Mutating a minibinder against an actinomycete N-acetyltransferase

The starting design was a 73-residue minibinder that met its target, an N-acetyltransferase from Actinomycetes, mainly through two helices. All structures and binding effects described here were computed, not measured.

Target sequence: MTFDFIEKRPGPGDQVIWFPFAENNDFSPSWWDYRSIDGVKSYTLLEVHQGEVEVARIELDPGVVIDHYLGTPALGNTALEIELIEVAESHRRRGIGTKIIRALASRYPKRRLLAFSEEADDFWASLGWTRHDHPEGPQLNRPLFIQPAAGV

Starting binder: MKRPRAIYEDSNGRDYVIEARDPDEFREKYHDLIDEILEELDDLSDDDLSDLVDYLRDELRLFRKNWRDFLRR

Predicted complex (target, then binder):
């Protein structure tokens, strides 16, 4: 199974804000809307394709801070947050989310992927990622899941 | 239940307000607001527009999270 990751970038006519993703009924409009071009965060926005079909959307944040969570390793500049990931509605429940995350990890082999779980603890745990809780507990703060270190 | 009310004050003290019952209504109002600004408010600075978009996007993400927790199971 092969996925193509297409990085979305503002075009020459975009100023201040842009709309990175085309309208697509398979994706939540509330997640994929306007983005600032020169905002304080330097996000990476990816379309994920299987053949000619858009099967997922991903937003990555390389500037994530995690040292306020319990027991986290010191990742420095290797930390890479999956801030948003959505599998196209018509492709859900086919296990492609797991395969997309594994392909994403292969794309960034020198990074340590992580995510704050939003009602998806079992999914992140199923990847073998390590859970870290916020000191105030999971009722108030999403648990953090971190990809295992390479070669351990 | 929480009903989000996002309020952004620009550098000139002008308020931009969105209140919605669900995340889809929030997004629709957010789109309409940004479209209106792009067409009518020529004096909004580039920094304020960028900050407003970042703020409203973060508020929508939080509303979507809280909405799913509320309706979950």
């Amino acid at each position: 199974m092969t996925f193509d990751f297409i990085e979305k970038r503002p075009g020459p006519g975009d100023q201040v804000i842009w709309f990175p993703f085309a309208e697509n009924n398979d994706f939540s409009p509330s997640w994929w809307d306007y983005r600032s071009i020169d905002g304080v965060k330097s996000y990476t926005l990816l379309e994920v394709h299987q053949g000619e079909v858009e099967v997922a959307r991903i937003e990555l944040d390389p500037g994530v801070v995690i040292d306020h969570y319990l027991g986290t390793p010191a990742l420095g500049n290797t930390a890479l947050e999956i801030e948003l990931i959505e599998v196209a509605e018509s492709h859900r429940r086919r296990g492609i989310g797991t395969k997309i995350i594994r392909a994403l990890a292969s794309r960034y082999p020198k990074r340590r992927l992580l995510a704050f779980s939003e009602e998806a603890d079992d999914f992140w745990a199923s990847l073998g990622w390590t859970r870290h809780d916020h000191p105030e507990g999971p009722q108030l703060n999403r648990p953090l899941f971190i990809q295992p270190a390479a070669g351990v | 239940m929480k009903r989000p009310r996002a309020i952004y004050e620009d550098s000139n003290g002008r308020d931009y307000v969105i209140e919605a019952r669900d995340p889809d209504e929030f997004r629709e109002k957010y789109h309409d607001l940004i479209d209106e600004i792009l067409e009518e408010l020529d004096d909004l600075s580039d920094d304020d527009l960028s900050d407003l978009v970042d703020y409203l996007r973060d508020e929508l993400r939080l509303f979507r999270k809280n909405w799913r927790d509320f309706l979950r199971r």

The binder's first helix lay along the target's Pro29, Ser30, Asp33 and Tyr34. Its second ran from a nonpolar patch at target Val16 and Ile17, past Arg35 and Ser36, to the acidic Glu59 and Glu83. A short third helix ended near target Glu119. Each candidate was made from the best design so far, called the parent, and compared with it.

1. The first candidate combined H31F, R57D and R64L. The binder's His31 had hydrogen-bonded to target Asp33, Arg57 had formed a salt bridge with target Glu59, and Arg64 had rested on target Trp31. It ranked lower than the parent and could not be placed reliably on the target. Losing a hydrogen bond and putting an acid near Glu59 may both have contributed.

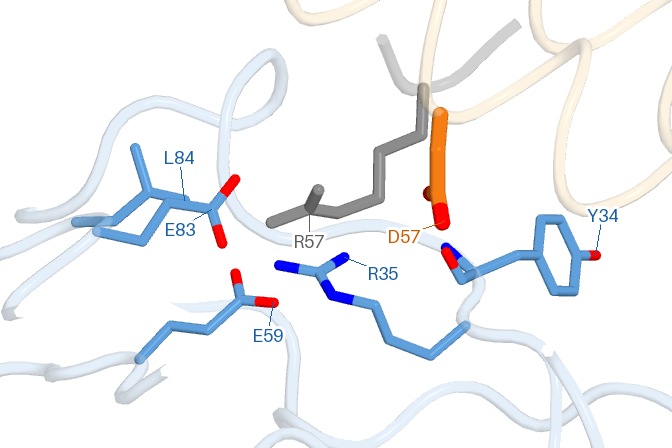
R57D near target Arg35, Glu59 and Glu83, with the old side chain in gray, the new one in orange and target residues in blue. Only one of the repeated predictions is pictured each time, with dashes for its possible hydrogen bonds; the text goes by what most predictions agree on, which may be fewer bonds.

2. Y30H replaced a binder tyrosine that packed against target Asp33. The mutation was predicted to diminish binding, and the model settled on no dependable arrangement. The smaller, more polar histidine may have covered this surface less well than a six-membered ring.

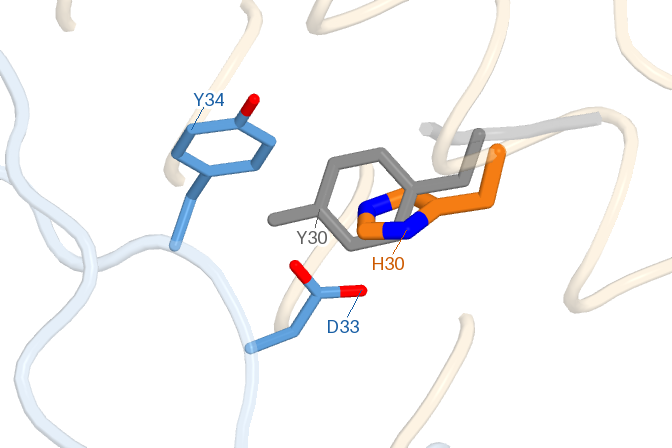
Y30H beside target Asp33 and Tyr34.

3. L41R and N66H altered two binder loop residues, neither in steady contact with the target. This candidate outperformed the parent in silico, and both mutations were carried forward. Arg41 still made no lasting contact, but His66 packed on target Tyr69 and hydrogen-bonded to Asn141. The binder's Arg64 also gained salt bridges to target Glu83 and Glu118, and its Asp69 no longer lay close to the like-charged target Glu119. Histidine, which can both pack and hydrogen-bond, was the likelier contributor, though it was not tested alone.

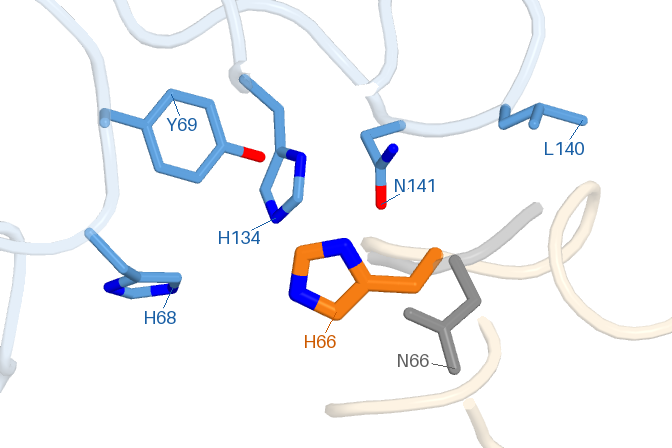
N66H among target His68, Tyr69, His134, Leu140 and Asn141.

4. Next came L38E with V53N. The binder's Leu38 and Val53 both touched target Ile17, and Val53 also met Tyr34 and Ser36. The pair scored far below the parent, leaving the binding mode uncertain. Polar groups are costly to bury against hydrocarbon, which probably made them poor partners for Ile17.

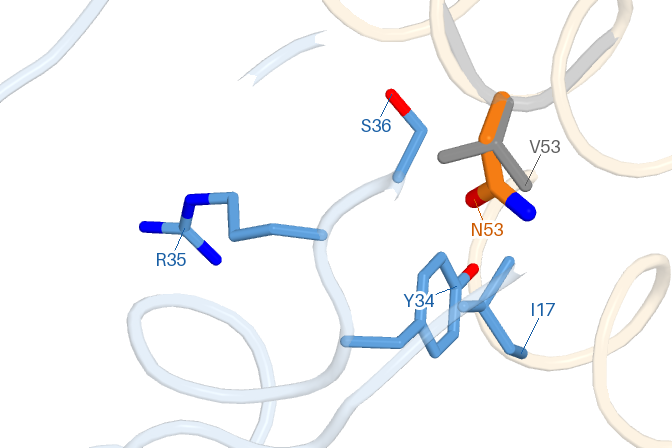
V53N facing target Ile17, Tyr34, Arg35 and Ser36.

5. L38I, R61P and R64I were tried together. The binder's Leu38 lay on target Ile17, Arg61 paired with target Glu83, and Arg64 bridged both Glu83 and Glu118. The combination was expected to hurt, and no trustworthy complex emerged. It removed two positive charges from an acidic patch and put proline inside a helix, either of which could explain the decline.

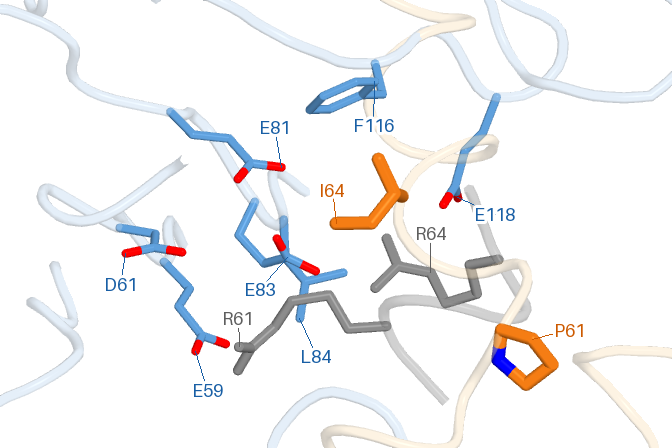
R61P and R64I near target Glu81, Glu83, Leu84 and Glu118.

6. This candidate carried D54P, W67D and D69T. In the binder, Asp54 had hydrogen-bonded to target Ser36, Trp67 had grazed target Leu140 and Arg142, and Asp69 had lacked a steady partner. It ranked far lower, with no reliable placement. Proline at 54 was a plausible cause, since it would lose the hydrogen bond and strain the second helix, but the other mutations could have shared the blame.

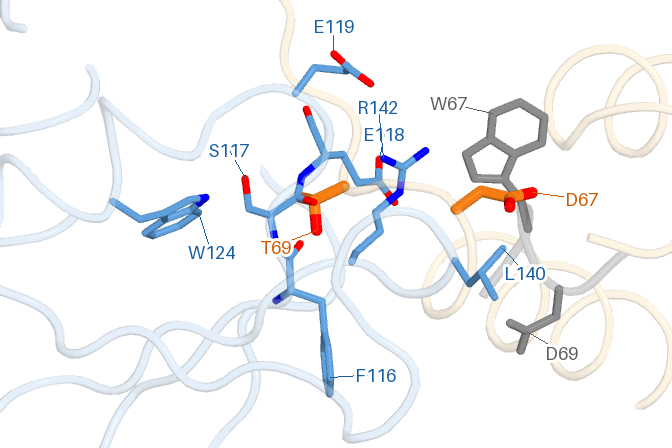
W67D and D69T near target Glu118, Glu119, Leu140 and Arg142.

7. R27K, D46F and R64W touched three separate parts of the interface. The binder's Arg27 packed on target Ser30 and Trp31, Asp46 on target Val16, and Arg64 held its two salt bridges. The candidate underperformed badly in silico, and its position on the target was unresolved. Tryptophan cannot balance the charge of two glutamates, which may account for part of the loss.

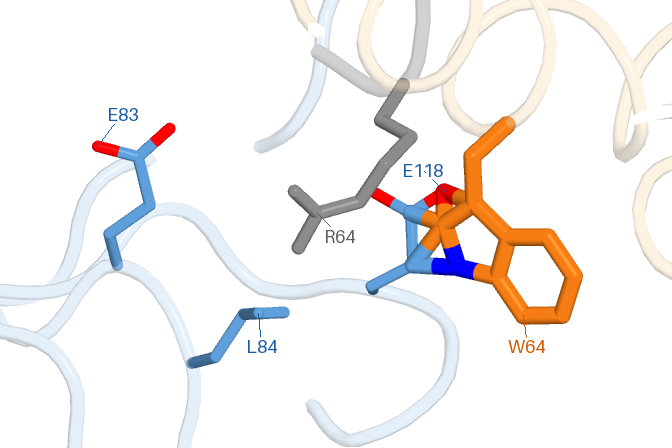
R64W beside target Glu83, Leu84 and Glu118.

8. W67Y exchanged one aromatic for another where the binder only brushed target Leu140 and Arg142. It scored level with the parent and was not kept. Tyr67 made a faint contact with Leu140, suggesting that the larger tryptophan ring had added little.

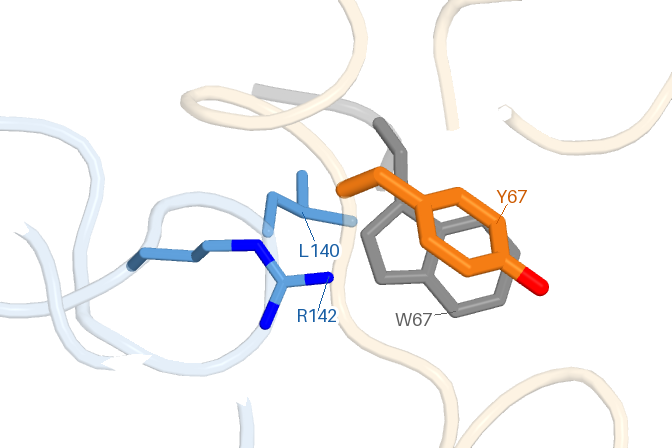
W67Y next to target Leu140 and Arg142.

9. R61Q and R64Y replaced both binder arginines that paired with target Glu83. Together they were predicted to diminish binding. The binder shifted, with Gln61 now on target Ser30 and Trp31 and Tyr64 on Pro29 and Ser30, while its Arg27 found salt bridges to target Glu23 and Asp33. These contacts apparently did not make up for leaving the acidic patch.

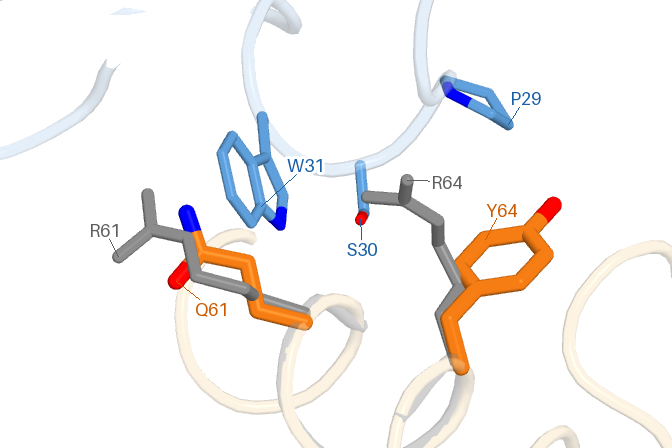
R61Q and R64Y with target Pro29, Ser30 and Trp31.

10. R57A trimmed a binder side chain that formed a salt bridge with target Glu59 but also pressed against the like-charged Arg35. The ranking was essentially unchanged, so the parent stayed. Ala57 only skimmed target Tyr34 and Arg35, and the binder moved, again bringing its Arg27 to target Glu23 and Asp33. Attraction and repulsion at position 57 may have roughly cancelled, or the new contacts may have compensated.

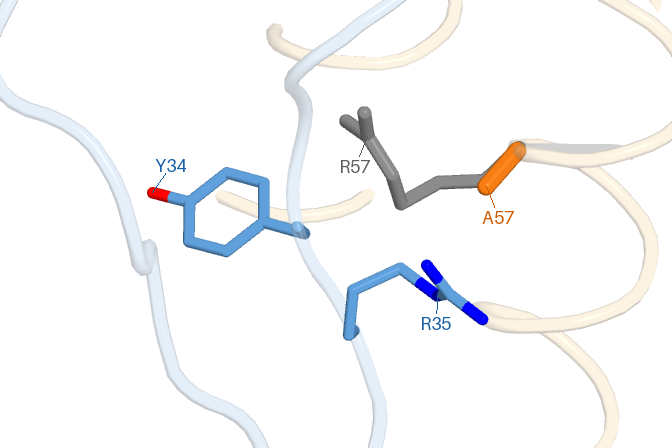
R57A near target Tyr34 and Arg35.

11. Y30F removed the hydroxyl from a binder ring now resting on target Tyr34, and R64H replaced the arginine that bridged target Glu83 and Glu118. The candidate scored below the parent. Phe30 kept the packing, and His64 hydrogen-bonded to target Glu118 and Arg142, but both salt bridges were gone. A short, mostly neutral histidine seemed an incomplete substitute for arginine, although the missing hydroxyl could also have mattered.

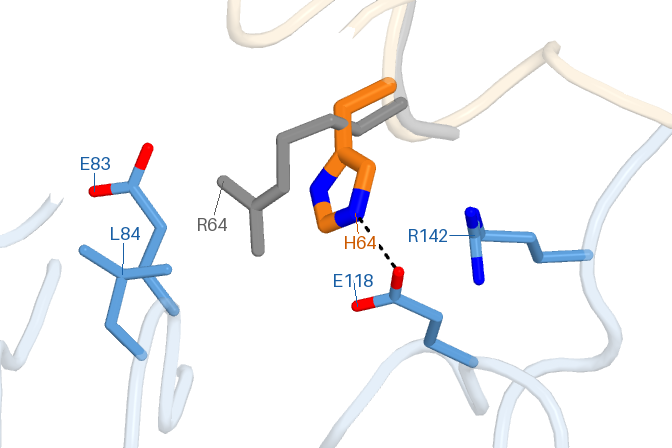
R64H among target Glu83, Leu84, Glu118 and Arg142.

12. D35Y, D46G and H66D came as a set. The binder's Asp35 lightly touched target Tyr34, Asp46 lay on target Val16, and His66 engaged target Tyr69 and Asn141. They were expected to hurt substantially, and the model gave no credible complex. Aspartate would lack the ring that packed on Tyr69, while glycine would give up side-chain contact and could loosen the second helix.

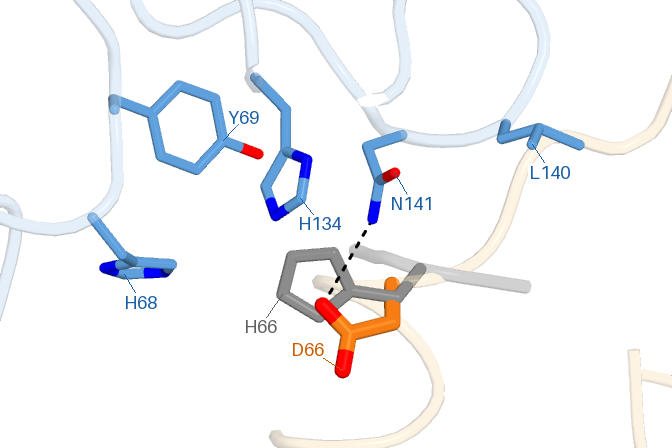
H66D among target His68, Tyr69, His134, Leu140 and Asn141.

13. D46Q, R57M and R61Q all fell on the binder's second helix, at residues contacting target Val16, Glu59 and Glu83, respectively. The result ranked far lower than the parent and could not be positioned with confidence. Since alanine had been tolerated at 57, suspicion fell more on the lost Arg61 salt bridge, or on removing both positive charges at once. D46Q could not be excluded.

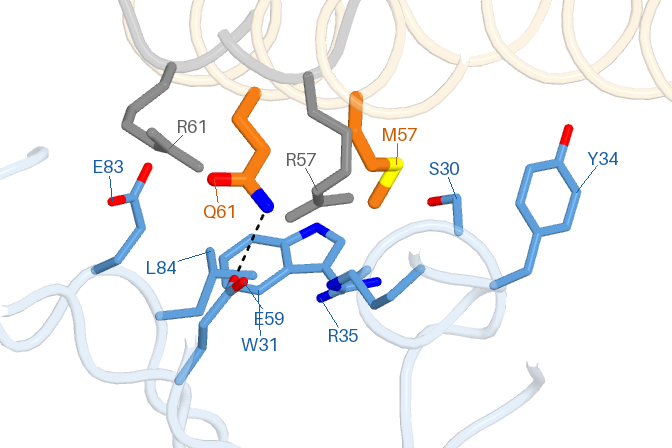
R57M and R61Q near target Tyr34, Arg35, Glu59 and Glu83.

14. R61H was paired with K65L. The binder's Arg61 had a salt bridge to target Glu83, while Lys65 reached both Glu81 and Glu83 and packed on Phe116. This candidate underperformed the parent in silico. The binder shifted, leaving His61 in slight contact with target Glu83 and Leu84 and Leu65 against Arg142, and even the unchanged Arg64 lost its bridge to Glu83. The three basic residues appeared to hold this end of the helix as a group.

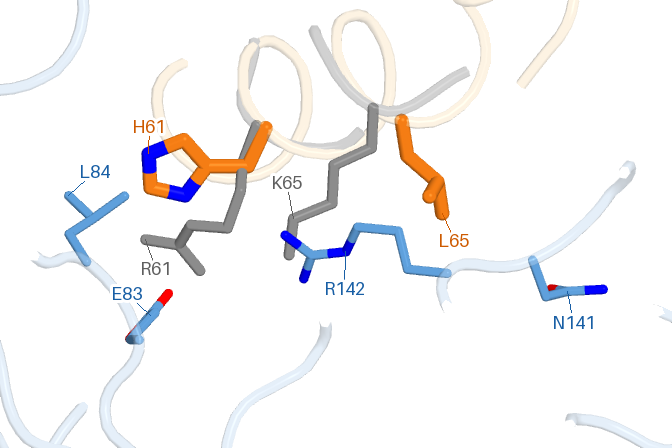
R61H and K65L with target Glu83, Leu84, Asn141 and Arg142.

15. W67P changed the first residue of the binder's third helix, where tryptophan made only glancing contact with target Leu140 and Arg142. It was predicted to boost binding and joined the parent. Pro67 touched the same two residues just as lightly, so contacts did not explain the gain. Proline often suits the start of a helix, and it may have stiffened the backbone beside His66 in a way that tyrosine had not.

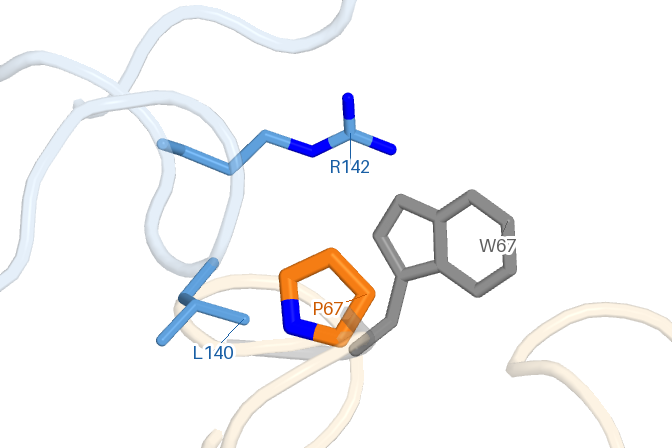
W67P next to target Leu140 and Arg142.

16. Another candidate brought together D35N, D46E and V53Q. The binder's Asp35 grazed target Tyr34, Asp46 rested on target Val16, and Val53 on target Ile17 and Ser36. It scored below the parent. Asn35 and Glu46 kept the old contacts, and Gln53 added packing and hydrogen bonds to Ser36. However, the binder's Leu38 lost target Ile17 and its Ser50 lost a hydrogen bond to target Asp38. The longer, polar glutamine may have disturbed its neighbors' fit.

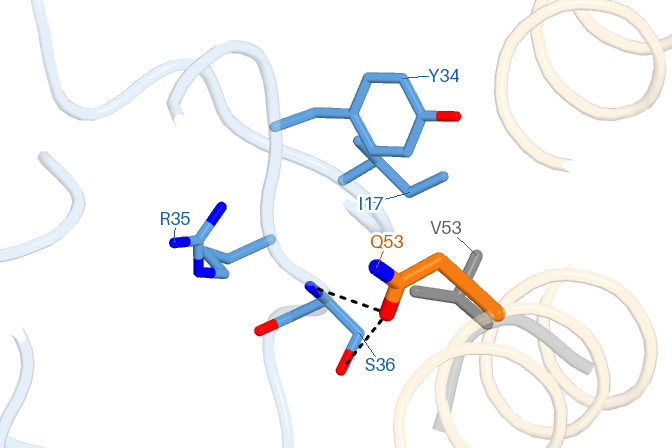
V53Q facing target Ile17, Tyr34, Arg35 and Ser36.

17. I34M, S50E and D69A were introduced together. The binder's Ile34 packed on target Tyr34, Ser50 hydrogen-bonded to target Asp38, and Asp69 sat near the like-charged target Glu136. The candidate ranked higher, and all three mutations were kept. Met34 stayed on Tyr34, Glu50 hydrogen-bonded to the backbone of Asp38 despite their shared charge, and Ala69 made a backbone hydrogen bond with target Leu140. The binder's Glu28 and Tyr30 also gained hydrogen bonds, to target Ser30 and the Tyr34 backbone. Relief of repulsion at 69 plausibly helped, but no mutation was isolated.

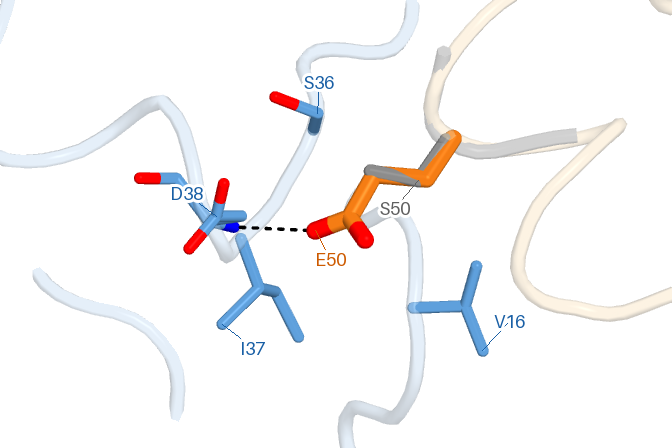
S50E near target Val16, Ser36, Ile37 and Asp38.

The best design overall carried I34M, L41R, S50E, N66H, W67P and D69A. It ranked far higher than the starting design, and its interface was predicted with confidence.

Final binder: MKRPRAIYEDSNGRDYVIEARDPDEFREKYHDLMDEILEERDDLSDDDLEDLVDYLRDELRLFRKHPRAFLRR

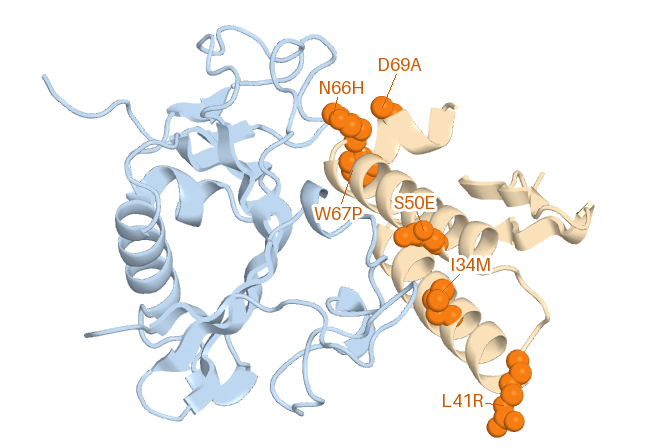
The final complex, with the target in pale blue, the binder in pale orange and the mutated side chains as orange spheres.

For this target, the predictions favored basic side chains at binder positions 61, 64 and 65, facing target Glu81, Glu83 and Glu118. Every candidate that replaced one of them ranked lower, though always with more than one mutation present. They also favored nonpolar residues at 38, 49 and 53 over target Val16 and Ile17. Along target Ser30 to Ser36, the best design used Arg27, Tyr30, His31 and Met34 for packing, with hydrogen bonds from the first three and from Asp54. Position 57 tolerated alanine.

Toward the binder's C-terminus, the predictions favored histidine at 66 against target Tyr69 and Asn141, proline at 67, and a small, neutral residue at 69, where the backbone met target Leu140. Of these, only the proline's benefit was seen in isolation. They argued against histidine at 30 and, less directly, against polar residues over target Ile17, prolines within the second helix and any loss of positive charge opposite the target's glutamate cluster.